# Side-chain swaps in a minibinder against a HicA family toxin

The target is a HicA family addiction module toxin from Cysteiniphilum, possibly one domain of it: MITMPVSAKFVLNELLKNGWQLARVTGSHHILKKNDITIALPVHGSKDLKLGLLKDIEKKSKIKFKK

The starting design is an 88-residue minibinder: QNKTNRPLTKREKREIRRILRRTAREIKRAFKKAKTKKEVDRIYDEYFDRADEEIEETFNIEPINLEQLEGMAYFEPHYDRRLRELAQ

The predicted pose of the binder on its target:
């Protein structure tokens, strides 16, 4: 399977633009909330997200992330 | 592909909790050496990643999908306490 690399920072910004609220940061883990749904997103500078995490976030947010 | 977000058995949940409890003890000890928020953050992420990798390898799952909420409950009290101590 060919995956498109998507950075955690890009995903964070897209979530914020789509009404997700940054509730807490613990270490690199950014906790975002919307409509009683919680997303935990580790942001390590410009590193790309692991595929499994990206898919989980896309499912919970109903957003497909592209660079 | 074997790594999925799948239901965990009672045995698997017990083993994950054992791993998280051990990691929480280690992170508490490591936090005693941290003098800045930056060091606390680095230690938190290091130990979280270590536990995540152990869980992923042990159960062949995507640990970030399952561990994030449980791991945070085990680790965040120690993180918050250390930051309060440093702010004094």
């Amino acid at each position: 399977m060919i995956t498109m690399p998507v950075s955690a920072k890009f995903v964070l910004n897209e979530l914020l633009k789509n009404g997700w609220q940054l509730a807490r940061v613990t270490g690199s883990h950014h906790i975002l909330k919307k409509n009683d749904i919680t997303i935990a997103l580790p942001v390590h500078g410009s590193k790309d997200l692991k595929l499994g995490l990206l898919k989980d976030i896309e499912k919970k947010s109903k957003i497909k992330f592209k660079k | 592909q074997n790594k999925t977000n799948r239901p965990l058995t009672k045995r698997e949940k017990r083993e994950i909790r054992r791993i998280l409890r051990r990691t929480a003890r280690e992170i508490k000890r490591a936090f005693k050496k941290a003098k800045t928020k930056k060091e606390v953050d680095r230690i938190y992420d290091e130990y979280f990643d270590r536990a995540d990798e152990e869980i992923e390898e042990t159960f062949n799952i995507e640990p970030i999908n399952l561990e994030q909420l449980e791991g945070m409950a085990y680790f965040e009290p120690h993180y918050d306490r250390r930051l309060r101590e440093l702010a004094q």

The site spans target strand residues R24, T26, H29, I31 and A40, loop residues G27 and S28, and helix residues G52, L53 and D56. The binder meets it with helix 2, helix 3 and the loop between them. All structures and effects on binding described here come from computation, not experiment. Each mutant is compared with its parent, the best design so far.

1. Swapping L to E at position 66 and Q to R at position 68, both in helix 3, makes predicted binding stronger. L66 had no steady contact, whereas E66 forms a salt bridge with target K60, despite lying near the like-charged target D56. Q68 hydrogen-bonded to the backbone of target A40; the longer R68 rests against target P42 and L53. Binder N65 gains hydrogen bonds to the target backbone at T38 and A40. Both swaps are kept.

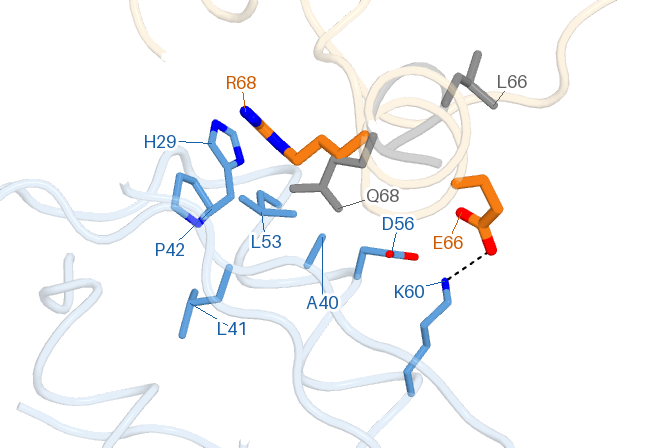
Q68R and L66E near target A40, P42, L53, D56 and K60, with old side chains gray, new ones orange and target residues blue. The close-ups each come from a single predicted structure, whose polar contacts are dashed; the discussion ignores those that don't recur across predictions.

2. With Y to D at position 44, E to K at position 62 and R to A at position 68, the mutant scores far below the parent. No reliable pose emerges. In the parent, Y44 in helix 2 covers target T26 and H29, E62 in the loop hydrogen-bonds to the backbone of target G52, and R68 meets target P42 and L53. Losing the ring, reversing the charge or shortening the side chain could each be responsible.

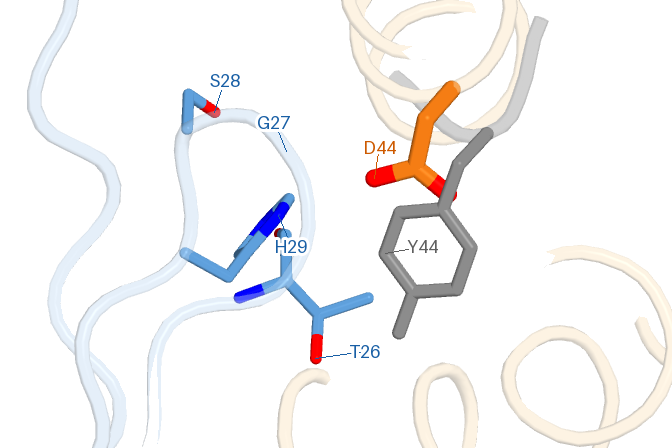
Y44D beside target T26, G27, S28 and H29.

3. Reverting R to Q at position 68 leaves predicted binding about the same. Q68 gives up target P42, keeps L53 and hydrogen-bonds to target H29. Either long polar residue serves here, which suggests that E66 supplied the gain in mutant 1. The parent retains R68.

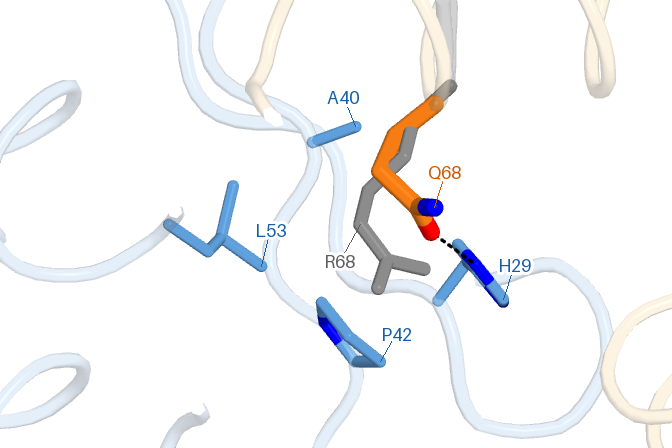
R68Q with target H29, A40, P42 and L53.

4. D to R at position 45 and E to R at position 76 make predicted binding much weaker, with no dependable pose. In helix 2, D45 hydrogen-bonded to both the side chain and backbone of target S28. In helix 3, E76 formed a salt bridge with target R24 and a hydrogen bond to T26. Arginine is a poor substitute for these acceptors and would probably repel target R24, though the two effects are not separated.

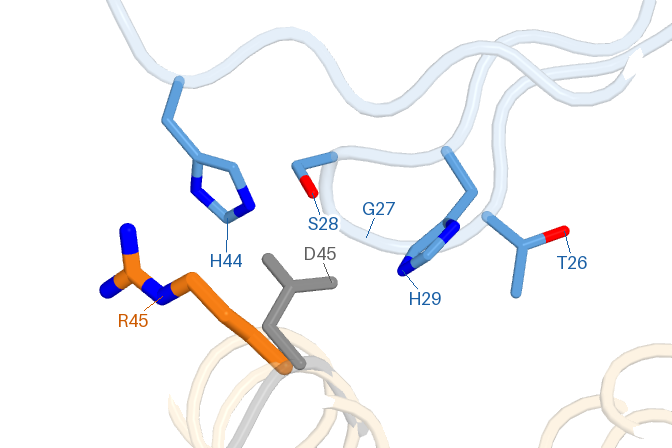
D45R, laid onto the parent's pose, near target G27, S28, H29 and H44.

5. The mutant with D to T at position 52 and I to P at position 64 scores above the parent. Position 52, in helix 2, has no steady contact before or after. In the loop, I64 lay against target D56, which P64 only grazes. The contacts do not explain the gain, although proline may stiffen the loop. Both swaps are carried forward.

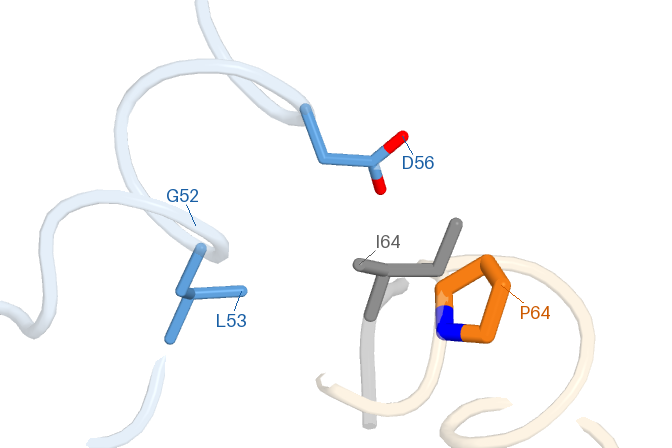
I64P near target G52, L53 and D56.

6. Predicted binding is weaker after N to K at position 65 and R to M at position 68. N65, in helix 3, hydrogen-bonded to the backbone of target T38 and A40, while K65 merely lies against target D56. M68 loses the contact with target L53, and binder E56 loses a salt bridge to target K50. A short amide plausibly suits the exposed strand backbone better than lysine, but either swap may be at fault.

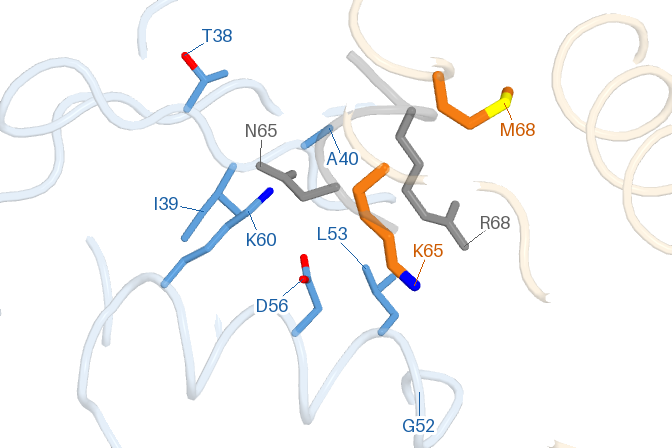
N65K and R68M among target T38, A40, L53 and D56.

7. Y to F at position 44 gives stronger predicted binding and is kept. The ring still covers target T26 and H29, and binder M72 now reaches T26 too. The tyrosine hydroxyl made no hydrogen bond to the target, so removing it may avoid burying an unpaired polar group.

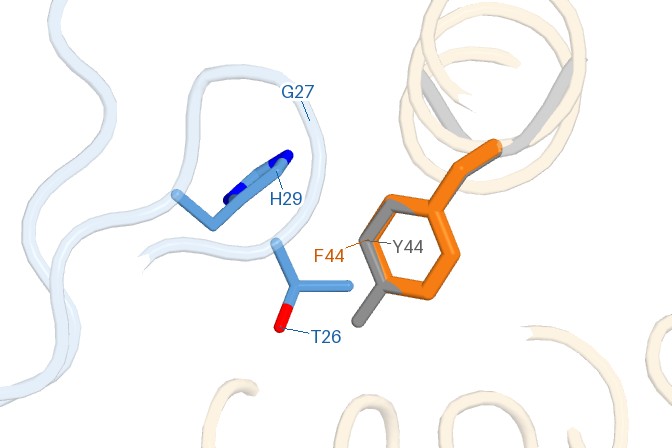
Y44F beside target T26, G27 and H29.

8. Combining I to L at position 27, P to V at position 63 and P to I at position 64 scores above the parent. Neither position 27, in helix 1, nor position 63, in the loop, contacts the target steadily with either residue. I64 regains its contact with target D56, and binder R68 now hydrogen-bonds to target H29 and the A40 backbone. Replacing two prolines may let the loop seat helix 3 better, but no swap is isolated. This mutant becomes the parent.

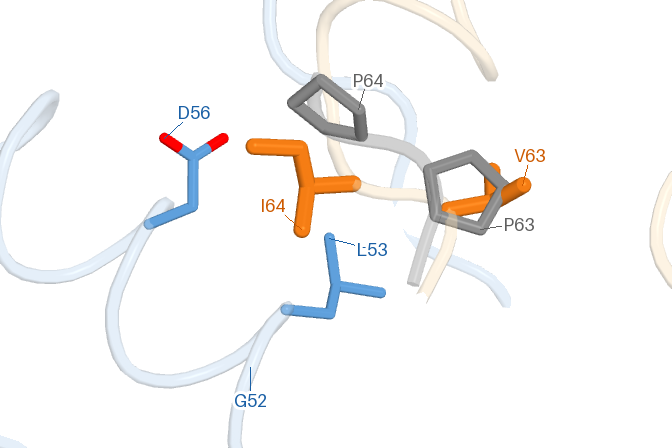
P64I and P63V near target G52, L53 and D56.

9. R to Q at position 68 with Y to F at position 79 makes predicted binding much weaker. Q68 touches only target P42, losing both of the arginine's hydrogen bonds. In helix 3, F79 meets target T26 as Y79 did. R68 may matter more now than in mutant 3, though the missing hydroxyl could also contribute.

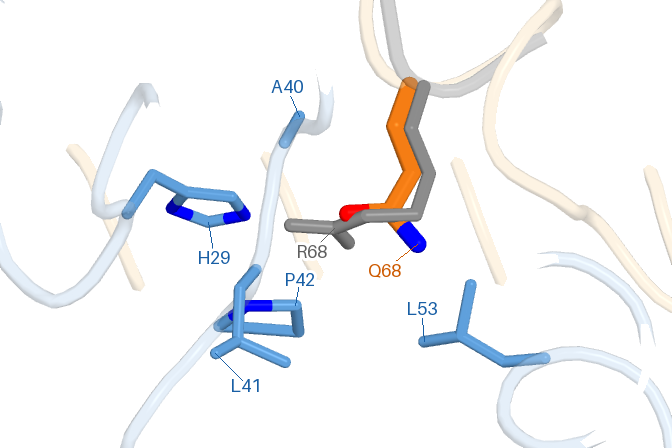
R68Q with target H29, A40, P42 and L53.

10. After L to I at position 27 and I to S at position 64, the design scores far below the parent. Position 27 still makes no steady contact. The small S64 hardly reaches target D56, and binder R68 loses its hydrogen bonds to target H29 and A40, hinting that the loop influences how helix 3 sits.

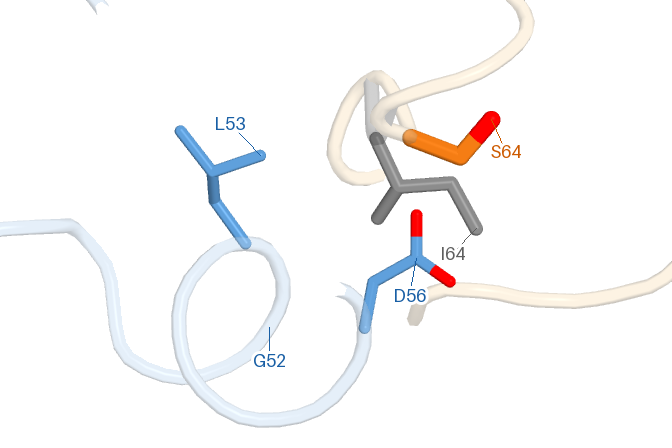
I64S near target G52, L53 and D56.

11. G to M at position 71 leaves predicted binding essentially unchanged. Neither residue at this helix 3 position contacts the target steadily, so the added bulk apparently has nothing to engage. The parent keeps G71.

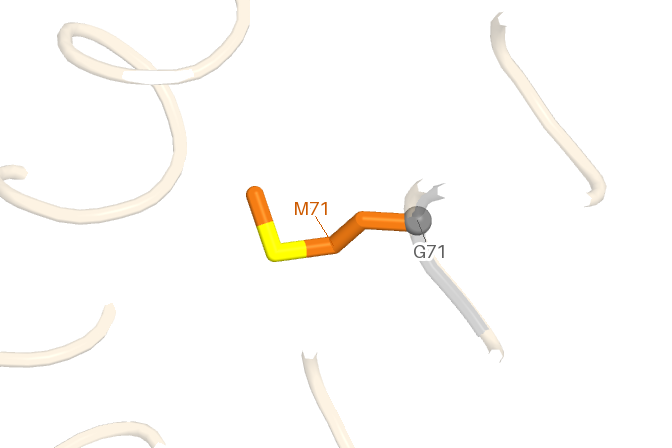
G71M, with no target residue close enough to be drawn.

12. A mutant with E to P at position 62 and D to T at position 80 scores level with the parent and is not adopted. P62 still touches target G52 but loses K50 and the hydrogen bonds to the G52 and L53 backbone. T80, in helix 3, loses the salt bridge to target R24. These contacts appear dispensable, unless some unseen gain offsets them.

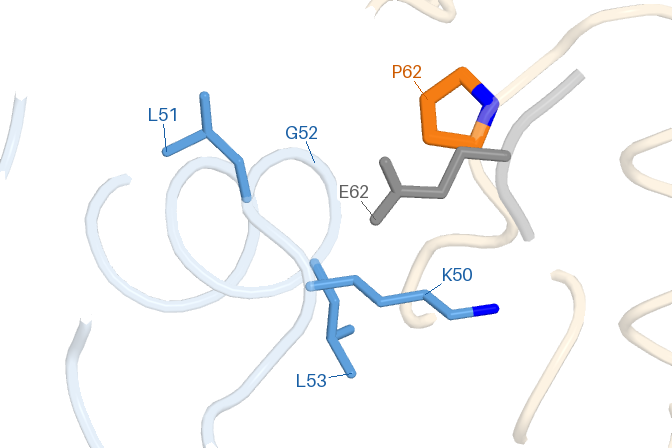
E62P beside target K50, L51, G52 and L53.

13. Predicted binding is far weaker with R to S at position 68 and E to A at position 76. S68 only brushes target A40, where arginine spanned H29, A40, P42 and L53. A76 loses the salt bridge to target R24 and the hydrogen bond to T26. Both replacements look too short, but their shares of the loss are unknown.

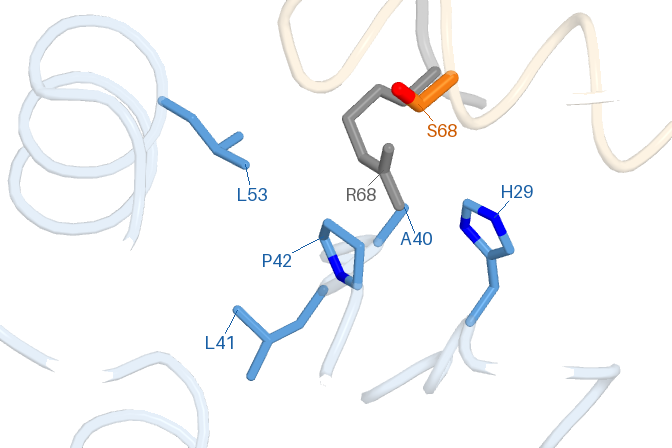
R68S with target H29, A40, P42 and L53.

14. Swapping F to R at position 44 and N to K at position 65 scores far below the parent and yields no trustworthy pose. The ring over target T26 and H29 is gone, as is the amide that bonded to the target backbone at T38 and A40. Long cationic side chains seem unsuited to either role, although neither is tested alone.

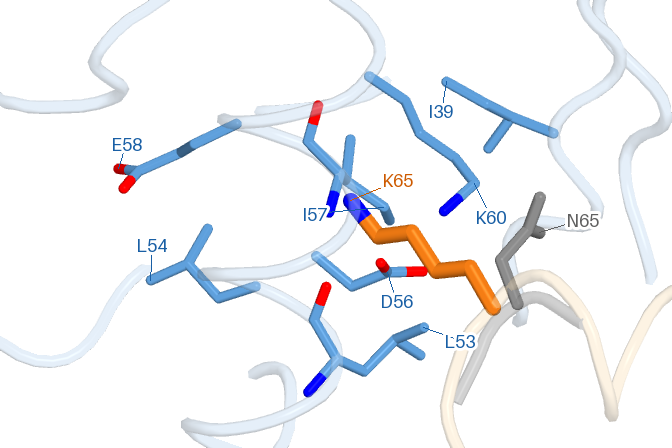
N65K, laid onto the parent's pose, near target I39, L53, D56 and K60.

15. On its own, I to S at position 64 makes predicted binding much weaker, enough to account for mutant 10. Contact with target D56 again fades and binder R68 loses both hydrogen bonds, which a salt bridge from binder E66 to target K60 does not offset. P64 also made little contact yet was tolerated, so the likelier requirement is a nonpolar residue that restrains the loop.

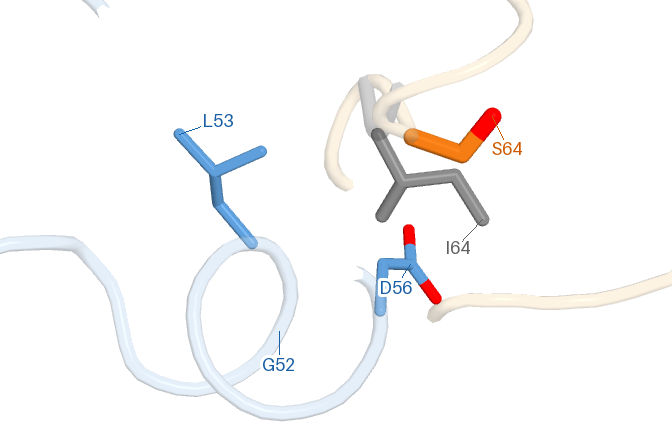
I64S near target G52, L53 and D56.

16. With F to Y at position 44 and R to Q at position 68, the mutant scores far below the parent. Y44 still covers target T26 and H29, but binder M72 loses T26, reversing the gain of mutant 7. Q68 touches target P42 and L53 without the arginine's hydrogen bonds. Both swaps probably contribute.

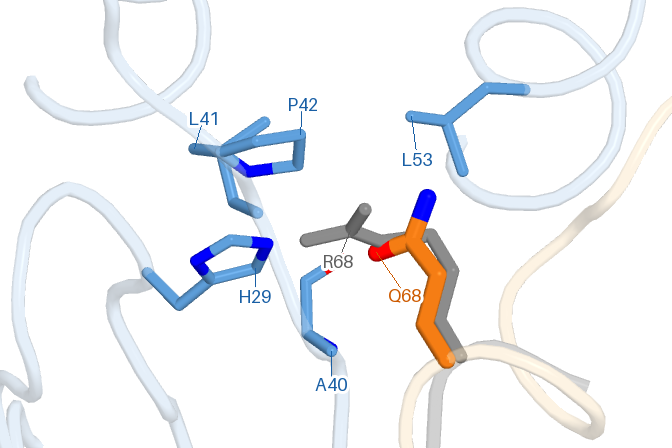
R68Q with target H29, A40, P42 and L53.

The best design is mutant 8, which scores far above the start and has a confidently predicted interface. It carries L27, F44, T52, V63, E66 and R68, with I64 restored: QNKTNRPLTKREKREIRRILRRTARELKRAFKKAKTKKEVDRIFDEYFDRATEEIEETFNIEVINEERLEGMAYFEPHYDRRLRELAQ

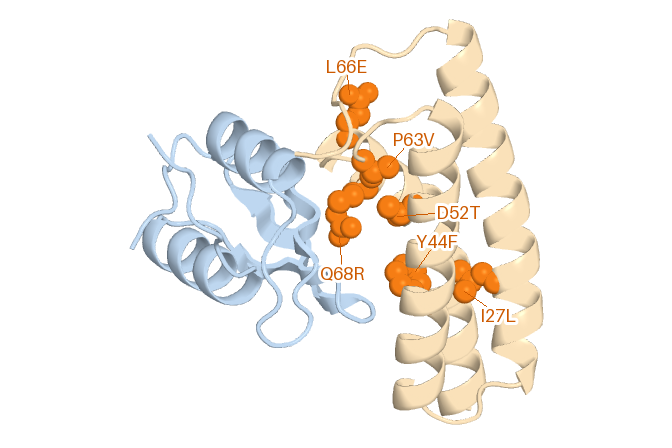
The final complex, with the target pale blue, the binder pale orange and side chains that differ from the start as orange spheres.

The predictions favor a binder that covers target T26 and H29 with a ring at position 44, preferably F, supported by F48, M72 and Y79. They favor a nonpolar loop residue at position 64, as the isolated serine swap shows. Evidence from combined swaps supports an acid at position 45 for target S28, another at 76 for target R24 and T26, a short amide at 65 for the target strand backbone, and possibly an acid at 66 near target K60. Position 68 appears best served by arginine, reaching target H29, A40, P42 and L53. Positions 62, 71 and 80 tolerate some change. The swaps to avoid are serine at 64 and, less certainly, charge at 44, positive residues at 45, 65 or 76, and short side chains at 68 or 76.